Client: The target is a bacterial type II toxin-antitoxin system toxin of the RelE/ParE family: MKIIYKDTFVERFEKQLKYIAKNNPKSARKLKSELLQRIKSIPENPYLFRKSIYFENDSIRDLVHKGYTIVFRIHENQIELFGFIRFQEKPTD

The starting nanobody, numbered sequentially along its chain, is: QVKLQQSGGGLVQPGGSLRLSCAASESISGGYRRGWYRQAPGNQRELVATIFGNGLIIYADSVKGRFTISRDNAKNTVYLQMNNLEPGDTAVYYCNLFILFYDPPDLNYWGQGTQVTVSS

Modelled complex:
């Protein structure tokens, strides 16, 4: 099963890593490494991840890690990563 | 682009009720979350209530049992019913709409803000 990284995922992922790295480069590198490792495990059992809370679609799943959500679609024997979201109770704008 | 129009708010006595509305200018076709945040002077903006595209609802602990978020998809509107208001609920309330599209870009919109004042 092939992993496809869509532009909207890449753009949000890189933007968040840049934001973190301004004040804490070590934390940005750790987050990147941990998320990439978990992404690589998705093809093993993609339906074990929860149905996405953002959609009403059983083929769209959430990978949740330390307050971040990666939203992916299971389609035609592919894993398509398209969403990268941080949900905050106290957003700063 | 989507515009968010807030209505409701105002001055109310402690124990009173208000209903806030937030209408989106067009229907939402992507994955989403929408809801309310509030900000009192000297404080950071904080979550009040959120409803997700699958219908999941999250409330801040401080408002559970007193506030109710709901949606009317035909009107592209979310509501916040605020009951048993307390002076600590005094703030500017902002509605939020986050839309997640399968293809870029994703979008994040904020309403203009509505003052809620609970007089002691």
């Amino acid at each position: 099963m092939k992993i496809i990284y869509k532009d909207t995922f890449v753009e949000r992922f890189e933007k968040q890593l840049k934001y973190i790295a301004k004040n804490n480069p070590k934390s940005a590198r750790k987050l990147k490494s941990e998320l990439l490792q978990r992404i690589k495990s998705i093809p093993e059992n993609p339906y074990l991840f929860r149905k996405s809370i953002y959609f009403e679609n059983d083929s769209i799943r959430d990978l949740v890690h330390k307050g971040y959500t990666i939203v992916f679609r299971i389609h035609e024997n592919q894993i398509e990563l398209f969403g990268f979201i941080r949900f905050q109770e106290k957003p700063t704008d | 682009q989507v515009k968010l129009q807030q209505s409701g708010g105002g001055l109310v006595q402690p124990g009173g009720s208000l209903r806030l509305s937030c209408a989106a200018s067009e229907s939402i076709s992507g994955g989403y979350r929408r809801g309310w945040y509030r900000q009192a002077p000297g404080n950071q903006r904080e979550l009040v209530a959120t409803i997700f595209g699958n219908g999941l609802i999250i409330y801040a602990d401080s408002v559970k049992g007193r506030f109710t978020i709901s949606r009317d998809n035909a009107k592209n509107t979310v509501y916040l019913q605020m009951n048993n208001l307390e002076p600590g609920d005094t703030a500017v309330y902002y509605c939020n709409l986050f839309i997640l599209f399968y293809d870029p870009p994703d979008l994040n919109y904020w309403g203009q803000g509505t003052q809620v004042t609970v007089s002691s």

Consultant: Every structure and binding effect discussed here is a computational prediction, not a measurement.

Client: Does G30→P/G31→R/P104→L disrupt the binder's association with the target?

Consultant: Yes, predicted association is severely disrupted. In the parent sequence, our best design so far, CDR1 glycines 30 and 31 graze target F55, and P104 in CDR3 rests on target T8. The candidate has no reliable pose. Replacing flexible glycines may distort CDR1, but the three changes can't be separated.

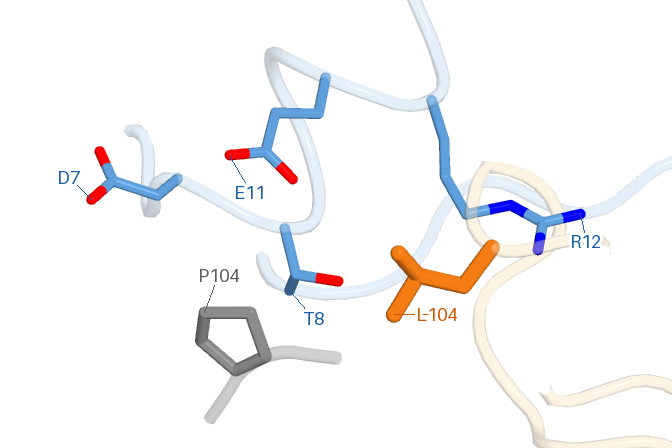
P104→L overlaid on the parent pose near target T8 and R12, with the old side chain gray, the new one orange and target residues blue. The close-ups each come from a single predicted structure, whose polar contacts are dashed; the discussion ignores those that don't recur across predictions.

Client: G53→F: keep or toss, binding-wise?

Consultant: Toss; predicted binding worsens greatly. Binder G53 in CDR2 makes a backbone hydrogen bond with target I53. Phenylalanine reaches target Y54, F55 and E56, but that bond disappears, as does the contact between binder P104 and target T8. The added packing apparently can't replace a close backbone fit.

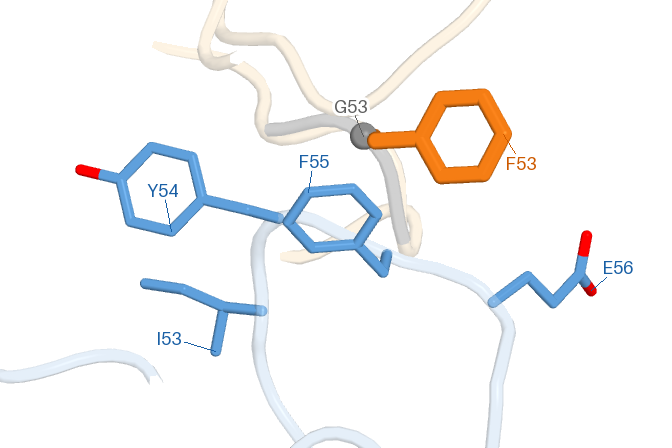
G53→F beside target I53, Y54, F55 and E56.

Client: Does R33→G/G53→L/F98→G bind more tightly or more loosely than the parent sequence?

Consultant: Far more loosely, by prediction, with no dependable pose. Binder R33 hydrogen-bonds to target Y54 and lies against F87, while binder F98 covers target R12, Y54 and I85. Removing both side chains probably uncovers that surface, and leucine may also upset the CDR2 backbone bond.

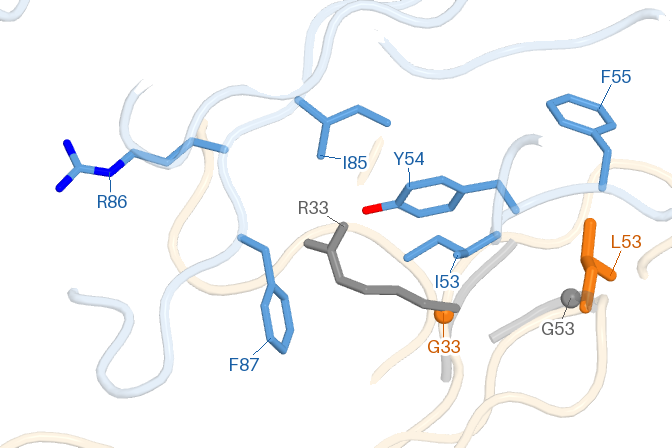
R33→G and G53→L overlaid on the parent pose near target I53, Y54 and F87.

Client: Say we engineer in G30→N/R33→P/Y102→I. Gain, loss, or no real change in binding?

Consultant: A large predicted loss, leaving the binder's placement uncertain. Binder Y102 lies against target K6, R73, E80 and F82 and hydrogen-bonds to E80. Isoleucine lacks its ring and hydroxyl, and proline can't supply the bond from binder R33 to target Y54. Any of the changes could contribute.

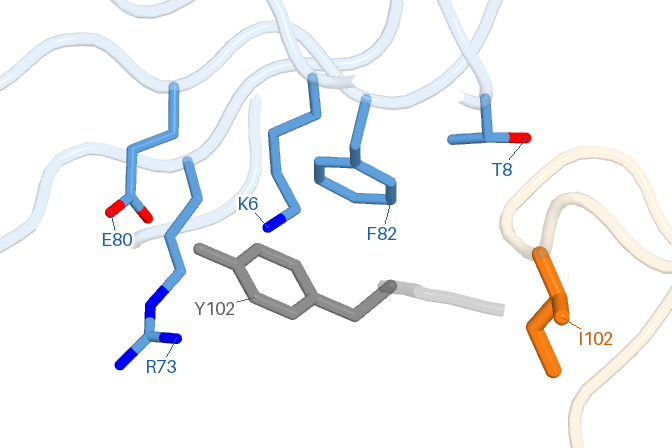
Y102→I overlaid on the parent pose among target K6, R73, E80 and F82.

Client: Is L100→Y expected to be affinity-enhancing or affinity-reducing?

Consultant: Expected to be strongly reducing. Binder L100 in CDR3 fits a hydrophobic patch of target F55, V71, F82 and I85. Tyrosine meets only target Y54 and I85, and the pose shifts. CDR3 picks up contacts with target T8 and R12, but binder R33 lets go of target Y54 and F87. The ring seems too large for the patch.

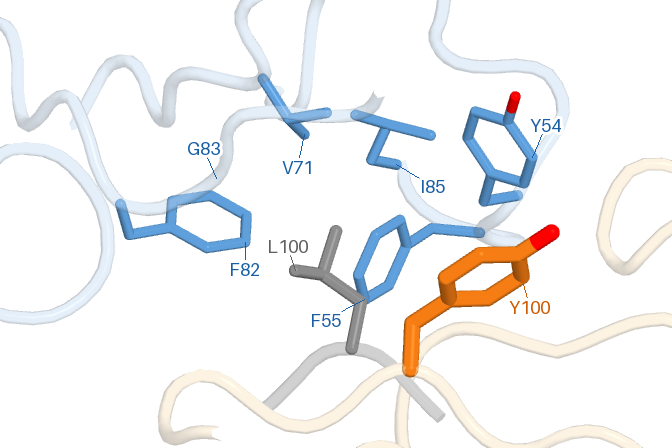
L100→Y with target Y54, F55, V71, F82 and I85.

Client: True or false: L100→Q strengthens binding.

Consultant: False; modelled binding gets weaker. Glutamine retains only target I85 from that patch, and binder F98 loses target Y54, although binder Y102 gains a hydrogen bond to target R73. Glutamine is near leucine in size but polar, which suggests that hydrophobicity matters here along with fit.

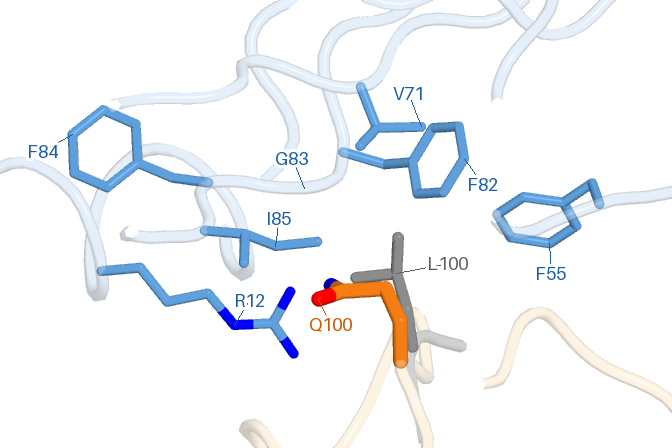
L100→Q with target F55, V71, F82 and I85.

Client: Does G31→M/G53→Y/D103→W disrupt association?

Consultant: Yes, badly, according to the prediction, and no clear pose emerges. Binder D103 forms a salt bridge with target K6, which tryptophan can't do. Two glycines next to the target also become bulky, so the cause may be charge, crowding or both.

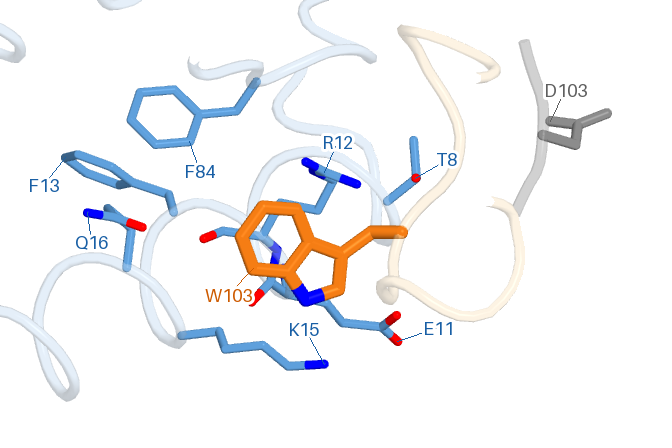
D103→W overlaid on the parent pose near target T8, E11, R12 and F84.

Client: G31→F/F52→V/L100→H: keep or toss?

Consultant: Toss; computed binding is much worse, without a trustworthy pose. Binder F52 in CDR2 spans target I53, Y54 and F87, which valine is probably too short to do. Histidine brings polarity to leucine's hydrophobic patch, and CDR1 gains bulk. No single change can be blamed.

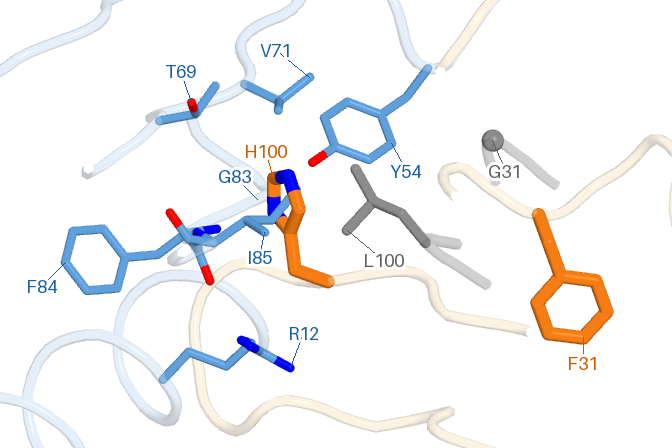
L100→H and G31→F overlaid on the parent pose near target Y54, V71 and I85.

Client: Does F98→D bind more tightly or more loosely than the parent sequence?

Consultant: More loosely, in the model. The binder's ring touches target R12, Y54 and I85, whereas aspartate holds no lasting contact, even with the positive R12. Binder R33 also loses its bond to target Y54 and its contact with F87, and binder L100 trades target V71 for Y54. The ring appears to support its neighbours.

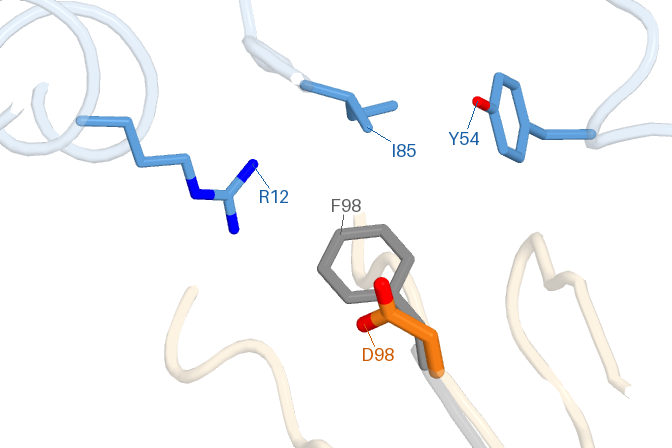
F98→D with target R12, Y54 and I85.

Client: Say we introduce L56→N. Gain, loss, or no real change?

Consultant: No real change in predicted binding. Binder L56 in CDR2 leans on target I53, and asparagine only brushes it, so that contact seems dispensable. The parent sequence keeps leucine.

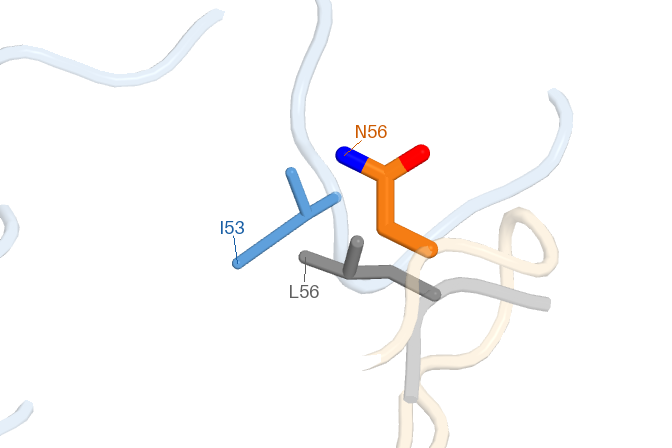
L56→N beside target I53.

Client: Is F52→D expected to enhance or reduce affinity?

Consultant: Expected to reduce it sharply, with no settled pose. A small, charged side chain replaces the ring lying against target I53, Y54 and F87. That likely sacrifices packing, and aspartate is costly to bury against such a hydrophobic surface.

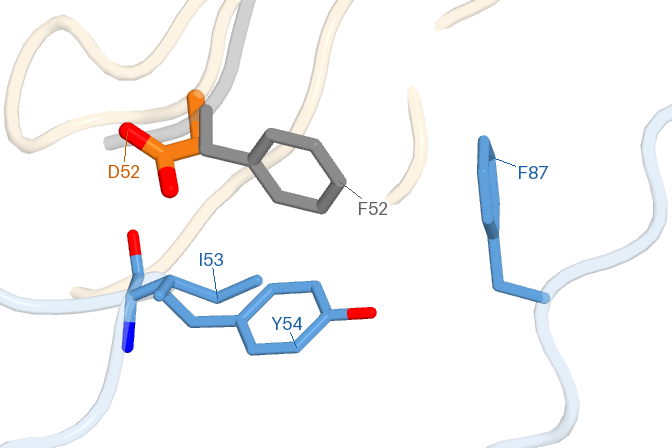
F52→D overlaid on the parent pose with target I53, Y54 and F87.

Client: True or false: Y32→W strengthens binding.

Consultant: True, predicted binding improves, and W32 joins the parent sequence. Both residues at this CDR1 position make the same backbone hydrogen bond with target Y54, so the contacts don't explain the gain.

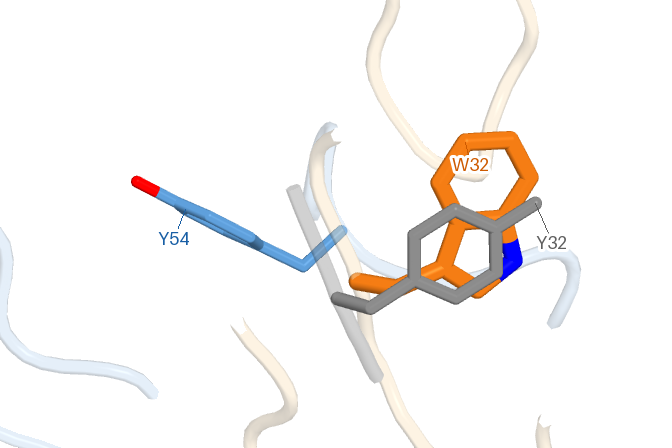
Y32→W beside target Y54.

Client: Does P104→G disrupt association?

Consultant: No, modelled association is promoted, and G104 is carried forward. In the current parent sequence, proline only skims target T8, and glycine does the same. Extra flexibility might let CDR3 settle more comfortably, though the contacts show no cause.

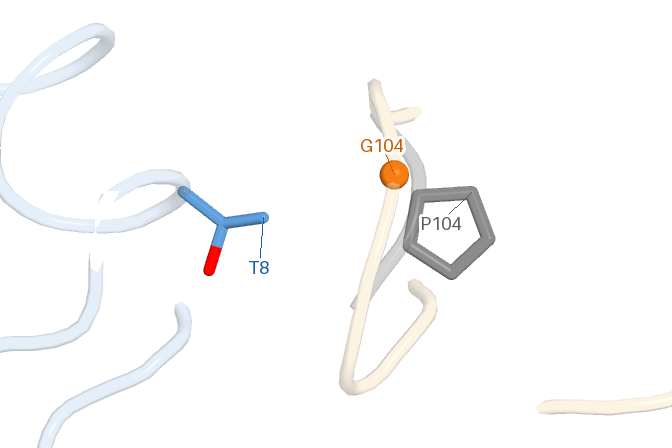
P104→G beside target T8.

Client: I58→K: keep or toss?

Consultant: Toss; predicted binding falls steeply, and the candidate can't be placed with confidence. Binder I58 in CDR2 has no stable target contact to lose, so the reason is unclear.

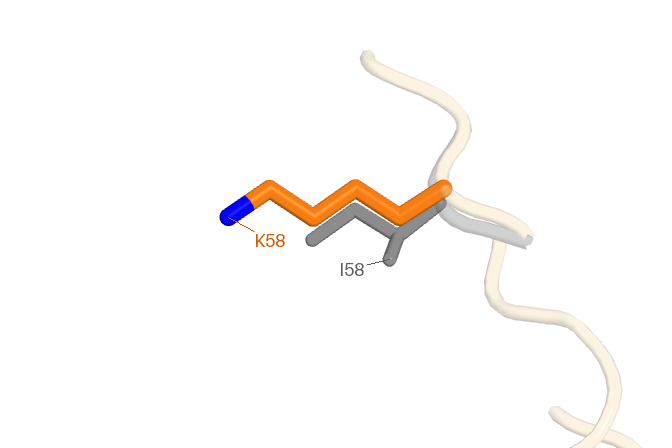
I58→K overlaid on the parent pose, with no target residue near enough to draw.

Client: Does W32→F bind more tightly or more loosely than the parent sequence?

Consultant: Neither; it is predicted to bind about as well. The backbone bond to target Y54 persists, and either ring seems to serve. The parent sequence retains W32.

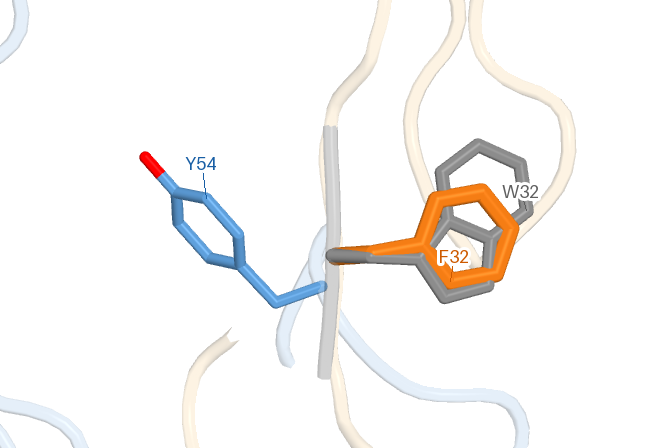
W32→F beside target Y54.

Client: Say we engineer in R34→M/I58→K/L107→K. Gain, loss, or no real change?

Consultant: A predicted gain, and all three changes enter the parent sequence. Binder K58 now lies against target F87 and E89, forming a salt bridge with E89, and binder framework residue Y37 gains a hydrogen bond to the backbone of target Q88. Binder positions 34 and 107 have no sustained target contact before or after. Because I58→K alone fares so poorly, the lysine seems to need one or both companions. Perhaps removing binder R34 eases charge repulsion, but no candidate isolates that.

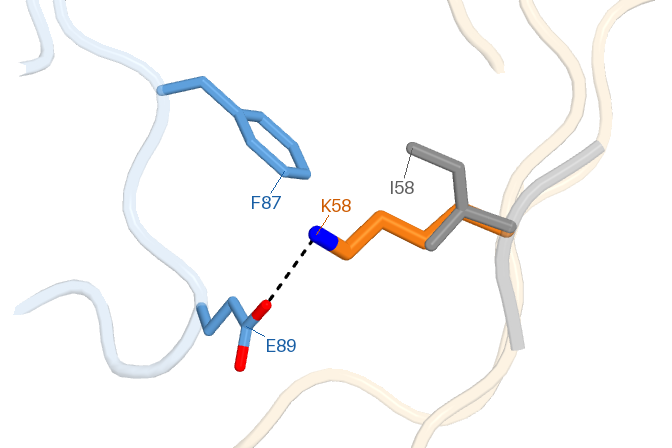
I58→K with target F87 and E89.

Client: Is G31→D expected to enhance or reduce affinity?

Consultant: Expected to reduce it greatly, leaving no convincing pose. Binder G31 has only glancing contact with target Y54 and F55 in the starting design. There may be no room for a side chain, or the loop may need a backbone shape that favors glycine.

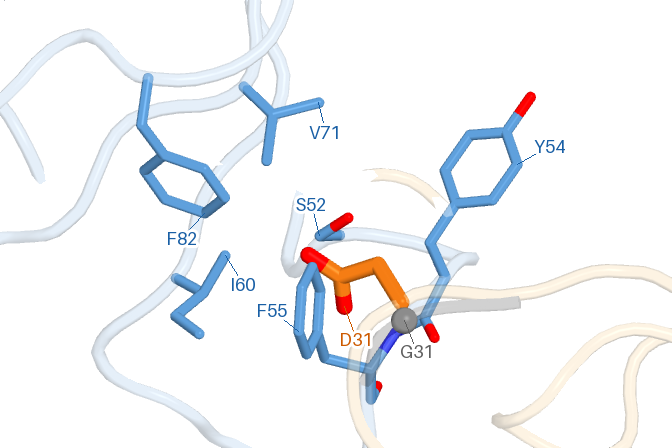
G31→D overlaid on the parent pose near target S52, Y54 and F55.

Client: True or false: G30→R strengthens binding.

Consultant: False; computed binding gets weaker. Arginine, like glycine, just grazes target Y54 and F55. Elsewhere, binder L100 gains contact with target I85, while binder Y102 loses its packing against target E80. That hints at an indirect effect on CDR3 without clearly explaining the loss.

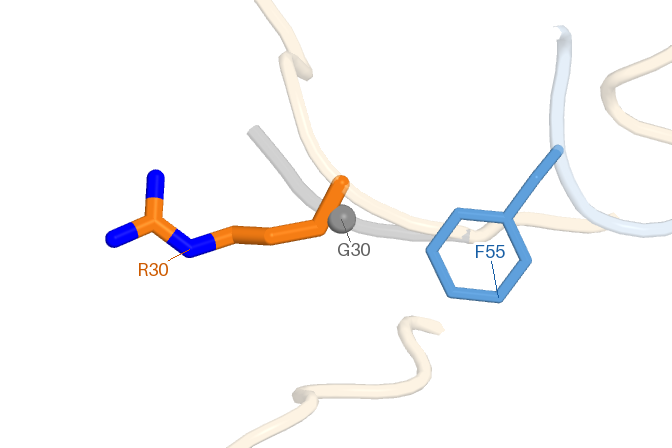
G30→R beside target F55.

Client: Does G31→V/L100→F/D106→E disrupt association?

Consultant: Yes, predicted association is heavily disrupted, and the pose is unresolved. In the parent sequence, L100 nestles against target F55, V71, F82 and G83, and binder D106 forms a salt bridge with target R12. Glutamate keeps the charge but is longer, phenylalanine may overfill the patch, and valine replaces a sensitive glycine. Their separate effects are unknown.

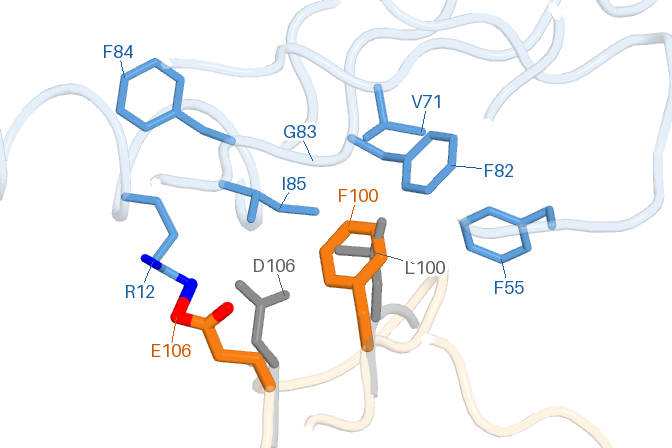
L100→F and D106→E with target R12, F55, V71 and F82.

Client: Which design is best overall?

Consultant: The one carrying Y32→W/R34→M/I58→K/P104→G/L107→K. It has a confidently modelled interface and is predicted to bind far better than the start: QVKLQQSGGGLVQPGGSLRLSCAASESISGGWRMGWYRQAPGNQRELVATIFGNGLIKYADSVKGRFTISRDNAKNTVYLQMNNLEPGDTAVYYCNLFILFYDGPDKNYWGQGTQVTVSS

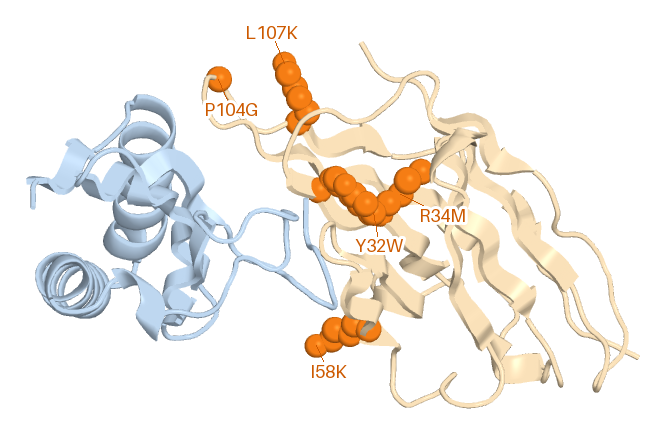
The whole final complex, with the target pale blue, the binder pale orange and side chains that differ from the start as orange spheres.

Client: What does this target want from a binder?

Consultant: The predictions favor covering target I53, Y54, I85 and F87 with aromatic rings at binder positions 52 and 98, and filling the patch around target F55, V71 and F82 with leucine at binder position 100. Backbone hydrogen bonds tie binder positions 32, 53 and 54 to target I53 and Y54, and framework L47 to target E89. On the binder, glycine is favored at 30, 31, 53 and 104, and tryptophan or phenylalanine at 32, while 56 tolerates asparagine.

Around that core, the preferred model pairs binder R33, Y102, D103 and D106 with target Y54, E80, K6 and R12 respectively, though none of these is changed alone. Binder K58 adds a salt bridge to target E89, but is favored only in the company of binder M34 and K107.

The predictions argue against aspartate at binder positions 31, 52 and 98, polar or larger residues at 100, and bulk in place of the glycines at 30, 31 and 53.